Nanobody recognition of a MerR-type helix-turn-helix protein

The binder covers a patch of helices, short strands and connecting loops, where charged side chains lie among exposed tyrosines. This surface belongs to an HTH MerR-type domain-containing protein from Lactobacillales. All structures and binding effects described here are computed, not measured.

Target sequence: MKLLTTGELASLFSISKYTIRHYIDIELLIPKHRKENGYYLFDEENVYKLYQILVLKKIGYSLGTISTILTQNEILNYFTDAEQRLQNKIDELSAVKKRYSQLYKHKIFIN

Starting nanobody: EVQLVESGGGLVQPGGSLRLSCAASGRTFSLYTMGWFRQAPGQEREFVALIGRLGLWIDYSDSAKGRFTISRDNAKNTVYLQMNSLKPEDTGVYFCAASRPYSEYYDYWGQGTQVTVSS

Structure prediction before any mutation:
């Protein structure tokens, strides 16, 4: 696999370069190589690791908890909690959608 | 904004050992990724080792692997390079370098310390 720059990796996931650099600074993501001029290079394993980080972040975990989950290989221990967090987010978004739809329908019928 | 001062260089016979230290000024040392570089006369500066702020990311050049060990003590604002099984090829000026958070560059450099490996 061709190695990716920070910009290419950021583009792949539609996130900022600063987000990737932050994950490197806190050693949540470790680049495959760092060139002597300082530039980071990322491999296939790095792409998969960043995917895992972003999924866990969307589920609602803090970066500290994500670090624990991934560096200590505790993903199975968190499986039930992760499913519950996802269900809670689904319920929240469903409620928001329902309220928004009702507000829009009310505005149309009143006018 | 940070000053880096290397020490521990000197003259050593092949097969010998040296421990380099890099003392950093300022409270932000614990936020930096730290590295060691070296430069032999007539050569470009080359990477030797790096260590991330938490010590989870450690990397070495091919020539350093198995012989050199990088470490850090954040309480003492110091990074170390333990160099064992030294060879004449290891001769050069060794520089400590630091990267600020969010930077892909080595932003700060020390003045260097001379290491000479000779019979």
């Amino acid at each position: 696999m061709k190695l990716l720059t920070t910009g290419e990796l950021a583009s792949l996931f539609s996130i900022s370069k600063y987000t990737i650099r932050h994950y490197i600074d806190i050693e949540l993501l470790i680049p495959k190589h760092r060139k002597e001029n300082g530039y980071y290079l990322f491999d296939e394993e790095n792409v998969y690791k960043l995917y895992q980080i972003l999924v866990l972040k969307k589920i609602g975990y803090s970066l500290g908890t994500i670090s624990t989950i991934l560096t200590q290989n505790e993903i199975l221990n968190y499986f039930t909690d992760a499913e519950q967090r996802l269900q809670n987010k689904i319920d929240e978004l469903s409620a928001v959608k329902k309220r928004y739809s009702q507000l829009y329908k009310h505005k149309i019928f009143i006018n | 904004e940070v000053q880096l001062v290397e020490s521990g260089g000197g003259l050593v016979q092949p097969g010998g050992s040296l421990r380099l230290s890099c003392a950093a000024s300022g409270r932000t040392f614990s936020l930096y990724t730290m590295g060691w570089f070296r430069q032999a006369p007539g050569q470009e500066r080359e990477f030797v080792a790096l260590i991330g702020r938490l010590g989870l990311w450690i990397d070495y050049s091919d020539s350093a692997k198995g012989r050199f060990t990088i470490s850090r003590d954040n309480a003492k604002n110091t990074v170390y390079l333990q160099m064992n099984s030294l060879k004449p090829e290891d001769t050069g000026v060794y520089f400590c370098a630091a990267s600020r958070p969010y930077s892909e560059y080595y932003d700060y450099w020390g003045q260097g310390t001379q290491v000479t490996v000779s019979s």

Numbering runs sequentially along each chain and follows no antibody scheme. The binder's CDR2 lies against the target loop around Glu27, while CDR3 spans the helix bearing target Arg21 and the strand bearing target Tyr40. Each variant is made from, and compared with, the baseline, meaning the best design so far.

1. Arg53Phe replaces a CDR2 arginine whose backbone hydrogen-bonds to target Glu27. The predicted effect on affinity is strongly detrimental. The variant cannot be placed reliably on the target, but a plausible reason is that phenylalanine removes a positive charge near the acidic target residues Asp25 and Glu27.

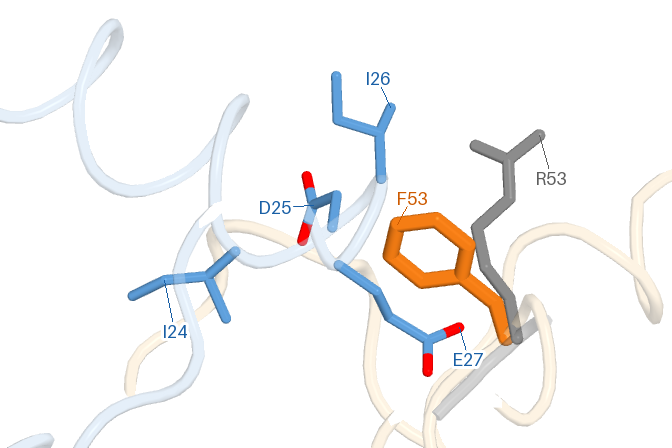
Arg53Phe, overlaid on the baseline pose near target Ile24, Asp25, Ile26 and Glu27, with the old side chain gray, the new one orange and target residues blue. Here and below, any dashes link polar atoms that lie close in one sampled model; a bond that most other predictions lack is treated as absent in the text.

2. Glu104Asp shortens a CDR3 residue that forms a salt bridge with target Arg21, hydrogen-bonds to target Thr6 and the Tyr40 backbone, and lies against target Tyr39. The modelled affinity falls far below that of the baseline. No dependable binding arrangement emerges. Since the charge is unchanged, aspartate probably lacks the reach to engage these partners together.

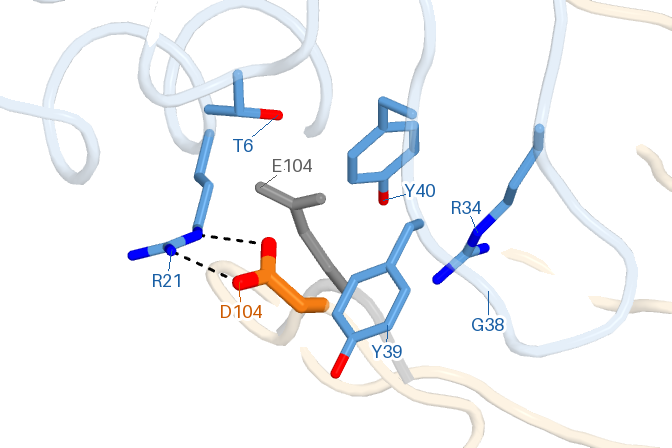
Glu104Asp among target Thr6, Arg21, Tyr39 and Tyr40.

3. Tyr105Lys exchanges a CDR3 ring that rests on target Tyr39 for a flexible, positive side chain. Adding it is expected to make binding tighter, and it joins the baseline. The lysine only grazes target Arg34 and Asn37, so its contacts do not explain the gain.

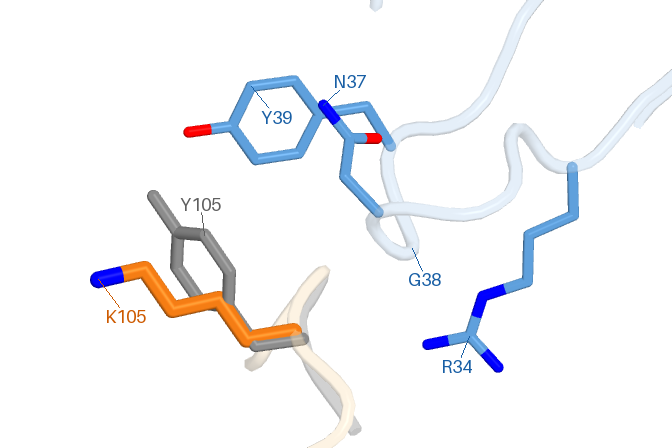
Tyr105Lys beside target Arg34, Asn37 and Tyr39.

4. Tyr102Glu alters a CDR3 tyrosine that packs against target Tyr18 and His22, hydrogen-bonds to that histidine, and bonds through its backbone to target Asp25. The computed effect is severely unfavorable. The model settles on no reliable complex. Glutamate likely fails to replace the aromatic packing and may be repelled by target Asp25.

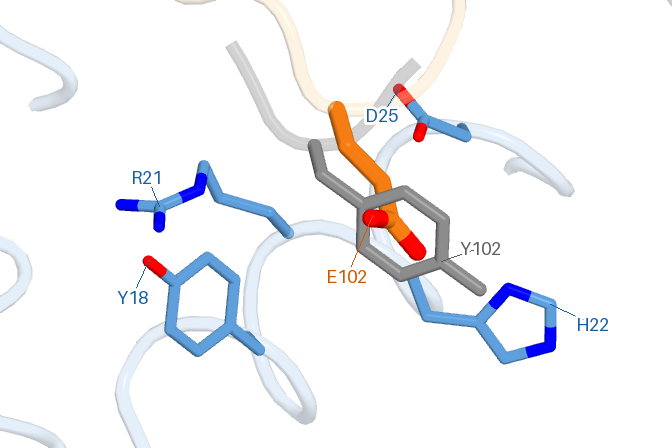
Tyr102Glu with target Tyr18, Arg21, His22 and Asp25.

5. Trp57Tyr shrinks a CDR2 residue that contacts target Ile24, Glu27, Ile30, Pro31, Arg34 and Tyr40, with a backbone hydrogen bond to Glu27. Predicted affinity trails the baseline by a wide margin. The new contacts are uncertain, but a single ring probably cannot fill the broad, partly hydrophobic site that the indole covers.

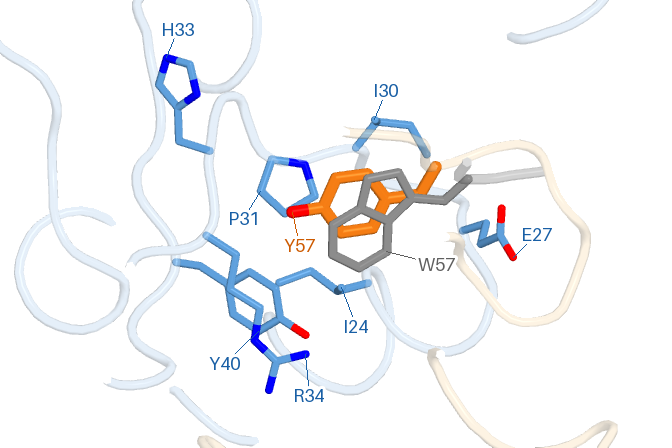
Trp57Tyr amid target Ile24, Glu27, Ile30, Pro31, Arg34 and Tyr40.

6. Gly52Thr adds a branched side chain in CDR2, where glycine only brushes target Glu27. Binding is expected to become much weaker. Threonine packs against and hydrogen-bonds to Glu27, and binder Phe47 gains packing on target Glu36. Binder Trp57, however, picks up target His33 while losing its packing on target Ile24 and Glu27 and its backbone bond to the latter. The added bulk seems to displace the tryptophan, which would outweigh a new hydrogen bond.

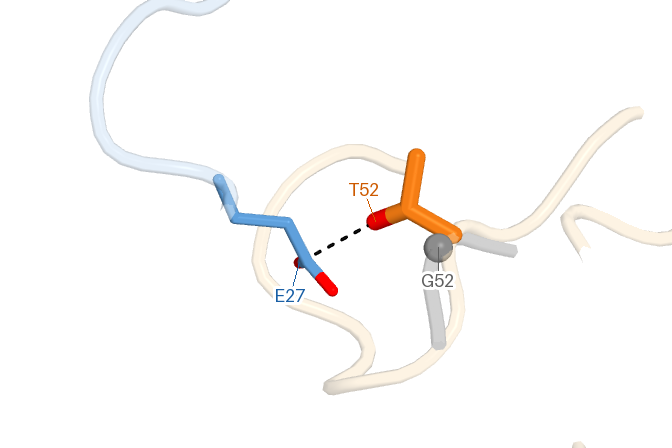
Gly52Thr next to target Glu27.

7. Leu54Asn puts an amide in place of a CDR2 leucine that leans on target Glu27 and hydrogen-bonds to it through the backbone. The predicted effect is beneficial, so the baseline now carries Asn54 and Lys105. Asparagine keeps the backbone bond and gives up the packing, while binder Arg53 gains contact with target Ile26. A small polar residue may suit this acidic edge better and let its neighbor settle.

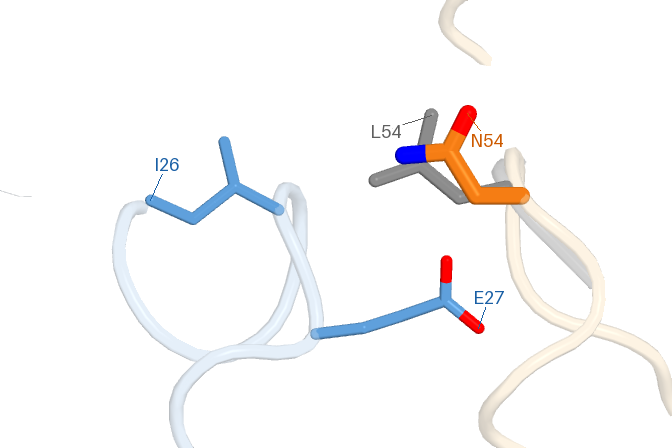
Leu54Asn near target Ile26 and Glu27.

8. Ser103Asp changes a CDR3 serine that, in this baseline, lightly touches target Arg21, Arg34 and Tyr40. Computed affinity drops well below the baseline. Despite the nearby arginines, aspartate finds no steady partner, and binder Glu104 loses its backbone-to-backbone hydrogen bond with target Tyr39. A second acid beside Glu104 may distort the loop.

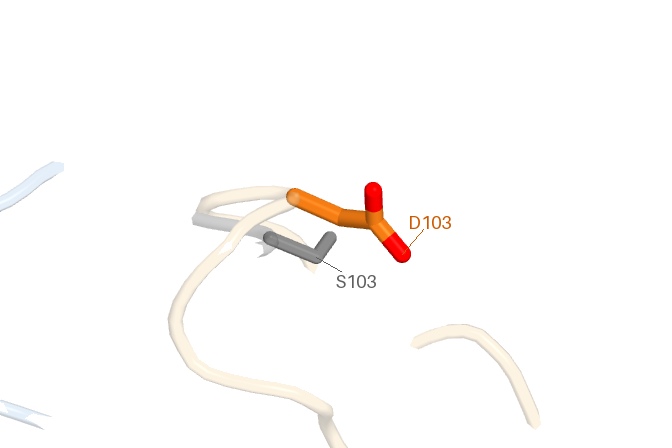
Ser103Asp, with no target residue close enough to be drawn.

9. Arg53Lys keeps the charge of a residue that now packs against target Asp25 and Ile26, hydrogen-bonds to the Asp25 backbone, and uses its own backbone to bond to target Glu27. The mutation is predicted to weaken binding. Lysine retains only the Ile26 packing. Both replacements tried here lack the guanidinium group, suggesting that its shape and hydrogen bonding matter beyond charge alone.

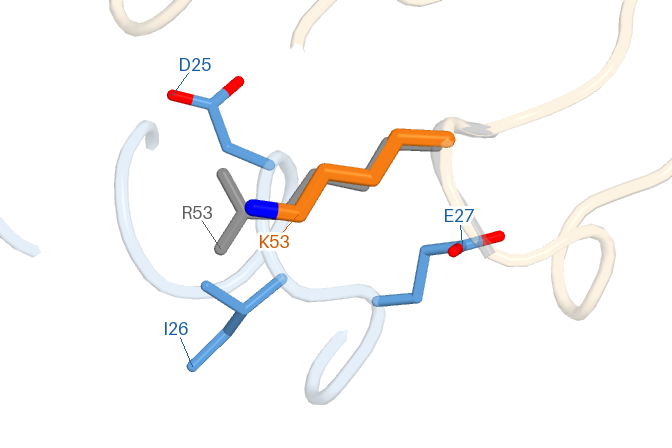
Arg53Lys alongside target Asp25, Ile26 and Glu27.

10. Pro101Lys replaces a CDR3 proline in marginal contact with target Asp25. The modelled effect on affinity is very harmful. Lysine engages Asp25 no better, and three binder hydrogen bonds disappear: Arg53 to target Glu27, Tyr102 to target His22, and Glu104 to target Tyr39. New contacts from binder Phe47 to target Glu36 and from Glu104 to target Arg34 do not compensate. Proline's rigidity probably organizes the loop.

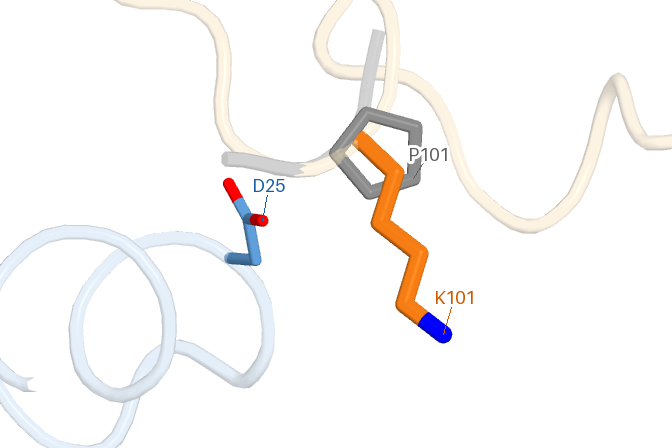
Pro101Lys near target Asp25.

11. Gly52Asp places an acid at the CDR2 glycine that skims target Glu27. Expected affinity lags far behind the baseline. No trustworthy pose is found. Repulsion from Glu27 may contribute, but neutral threonine also fares badly, so lack of room is the likelier common cause.

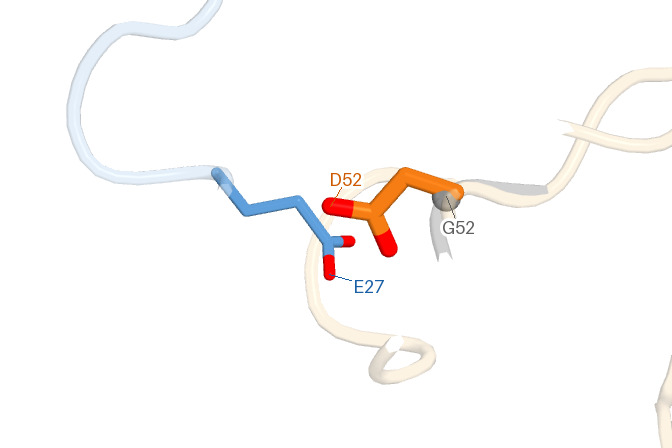
Gly52Asp, overlaid on the baseline pose beside target Glu27.

12. Leu50Asp swaps a CDR2 leucine that rests against target Arg34 for a carboxylate. This is predicted to loosen binding greatly. Although a salt bridge looks possible on paper, no convincing complex forms. Leucine probably offers nonpolar packing for the arginine, whereas a short, partly buried acid is costly to strip of water.

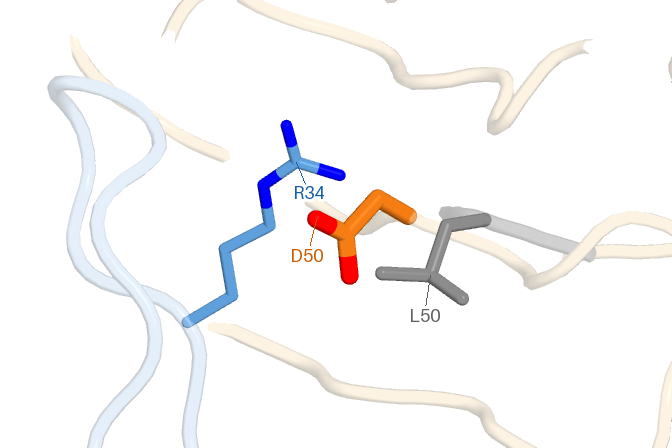
Leu50Asp with target Arg34.

13. Glu104Val removes the carboxylate from the CDR3 residue that links target Thr6, Arg21, Tyr39 and Tyr40. The computed effect is heavily detrimental. Valine keeps only packing against Arg21, and binder Tyr106 loses contact with target Gly38. Together with the aspartate variant, this suggests that the site needs both charge and length.

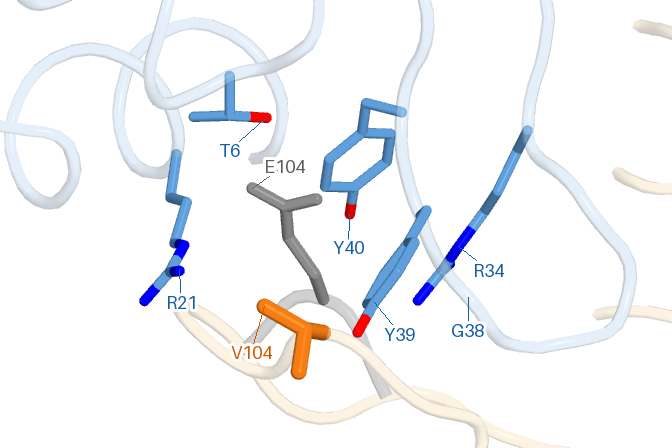
Glu104Val among target Thr6, Arg21, Gly38, Tyr39 and Tyr40.

14. Lys105Tyr restores the original tyrosine where lysine makes glancing contact with target Arg34 and Asn37. Predicted affinity trails the baseline, so lysine stays. Tyrosine touches the same pair just as lightly, and binder Phe47 gains packing on target Glu36. The reversal agrees with the earlier preference for lysine, though the contacts again leave it unexplained.

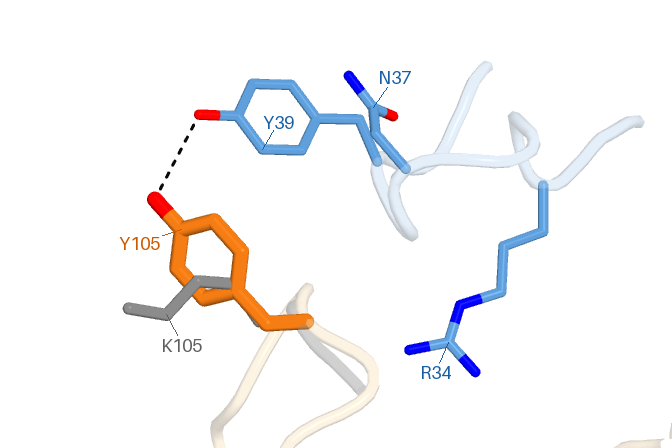
Lys105Tyr beside target Arg34, Asn37 and Tyr39.

15. Leu56Ile moves the branch point of a CDR2 residue that packs against target Glu27 and bonds to it through the backbone. Binding is expected to be about the same, and the baseline keeps leucine. Isoleucine preserves both interactions, which suggests some tolerance of side-chain shape here.

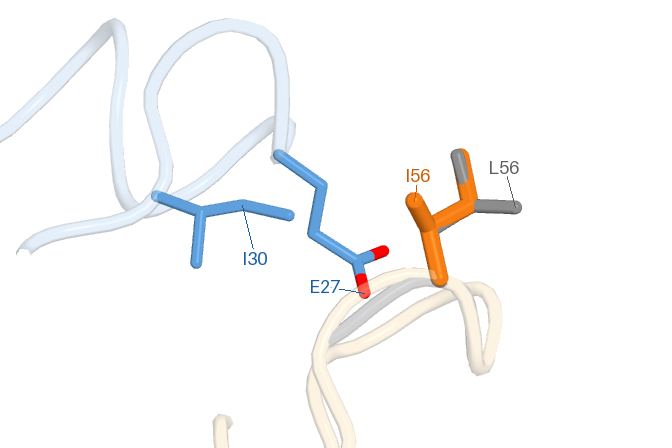
Leu56Ile near target Glu27 and Ile30.

16. Tyr106Val trims a CDR3 tyrosine that hydrogen-bonds to target Arg34 and lies against it and target Gly38. The predicted effect is a large loss of affinity. Valine scarcely reaches Arg34, binder Phe47 loses its backbone bond to target Glu36, and binder Glu104 no longer packs against target Tyr39. The tyrosine probably braces this side of the interface.

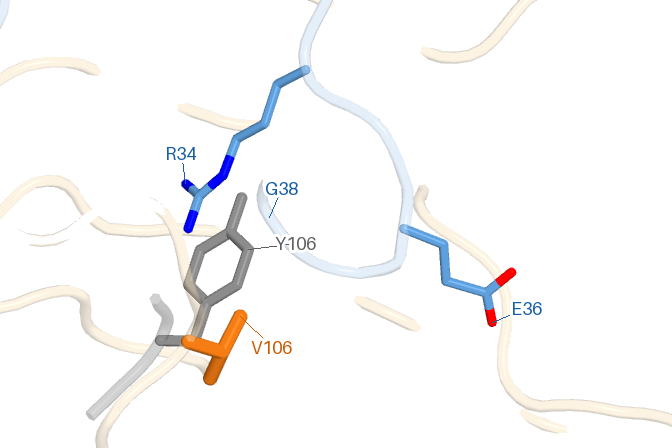
Tyr106Val with target Arg34, Glu36 and Gly38.

The best design carries Leu54Asn and Tyr105Lys. It is predicted to bind far better than the starting nanobody, and its interface is modelled with confidence.

Final sequence: EVQLVESGGGLVQPGGSLRLSCAASGRTFSLYTMGWFRQAPGQEREFVALIGRNGLWIDYSDSAKGRFTISRDNAKNTVYLQMNSLKPEDTGVYFCAASRPYSEKYDYWGQGTQVTVSS

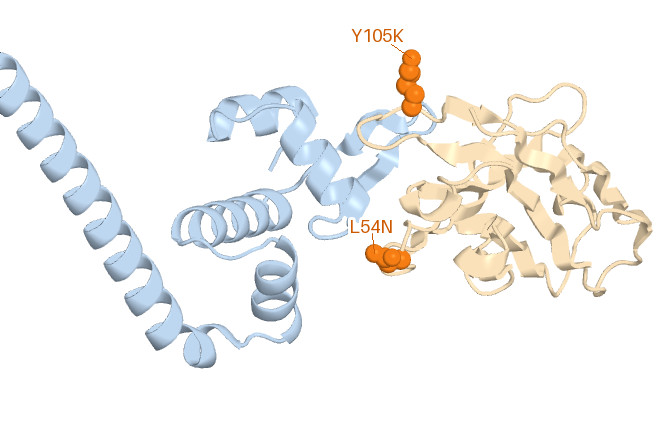
The final complex, with the target pale blue, the binder pale orange, and the Leu54Asn and Tyr105Lys side chains as orange spheres.

Against this target, the predictions favor a binder with a long acidic side chain at 104 to reach target Thr6 and Arg21, and tryptophan at 57 to cover the site around target Ile24 and Pro31. They favor tyrosine at 102 against target Tyr18 and His22, leucine at 50 and tyrosine at 106 around target Arg34, and arginine at 53 beside target Asp25.

The predicted gains lie at the margins of the interface, with asparagine at 54 and lysine at 105, while 56 accepts leucine or isoleucine. Light contact does not guarantee freedom to mutate, however: binder Gly52, Pro101 and Ser103 are best retained, probably because they shape the loops. The predictions argue against shrinking the main contact residues, crowding position 52, or adding a charge merely because the target has an opposite one nearby.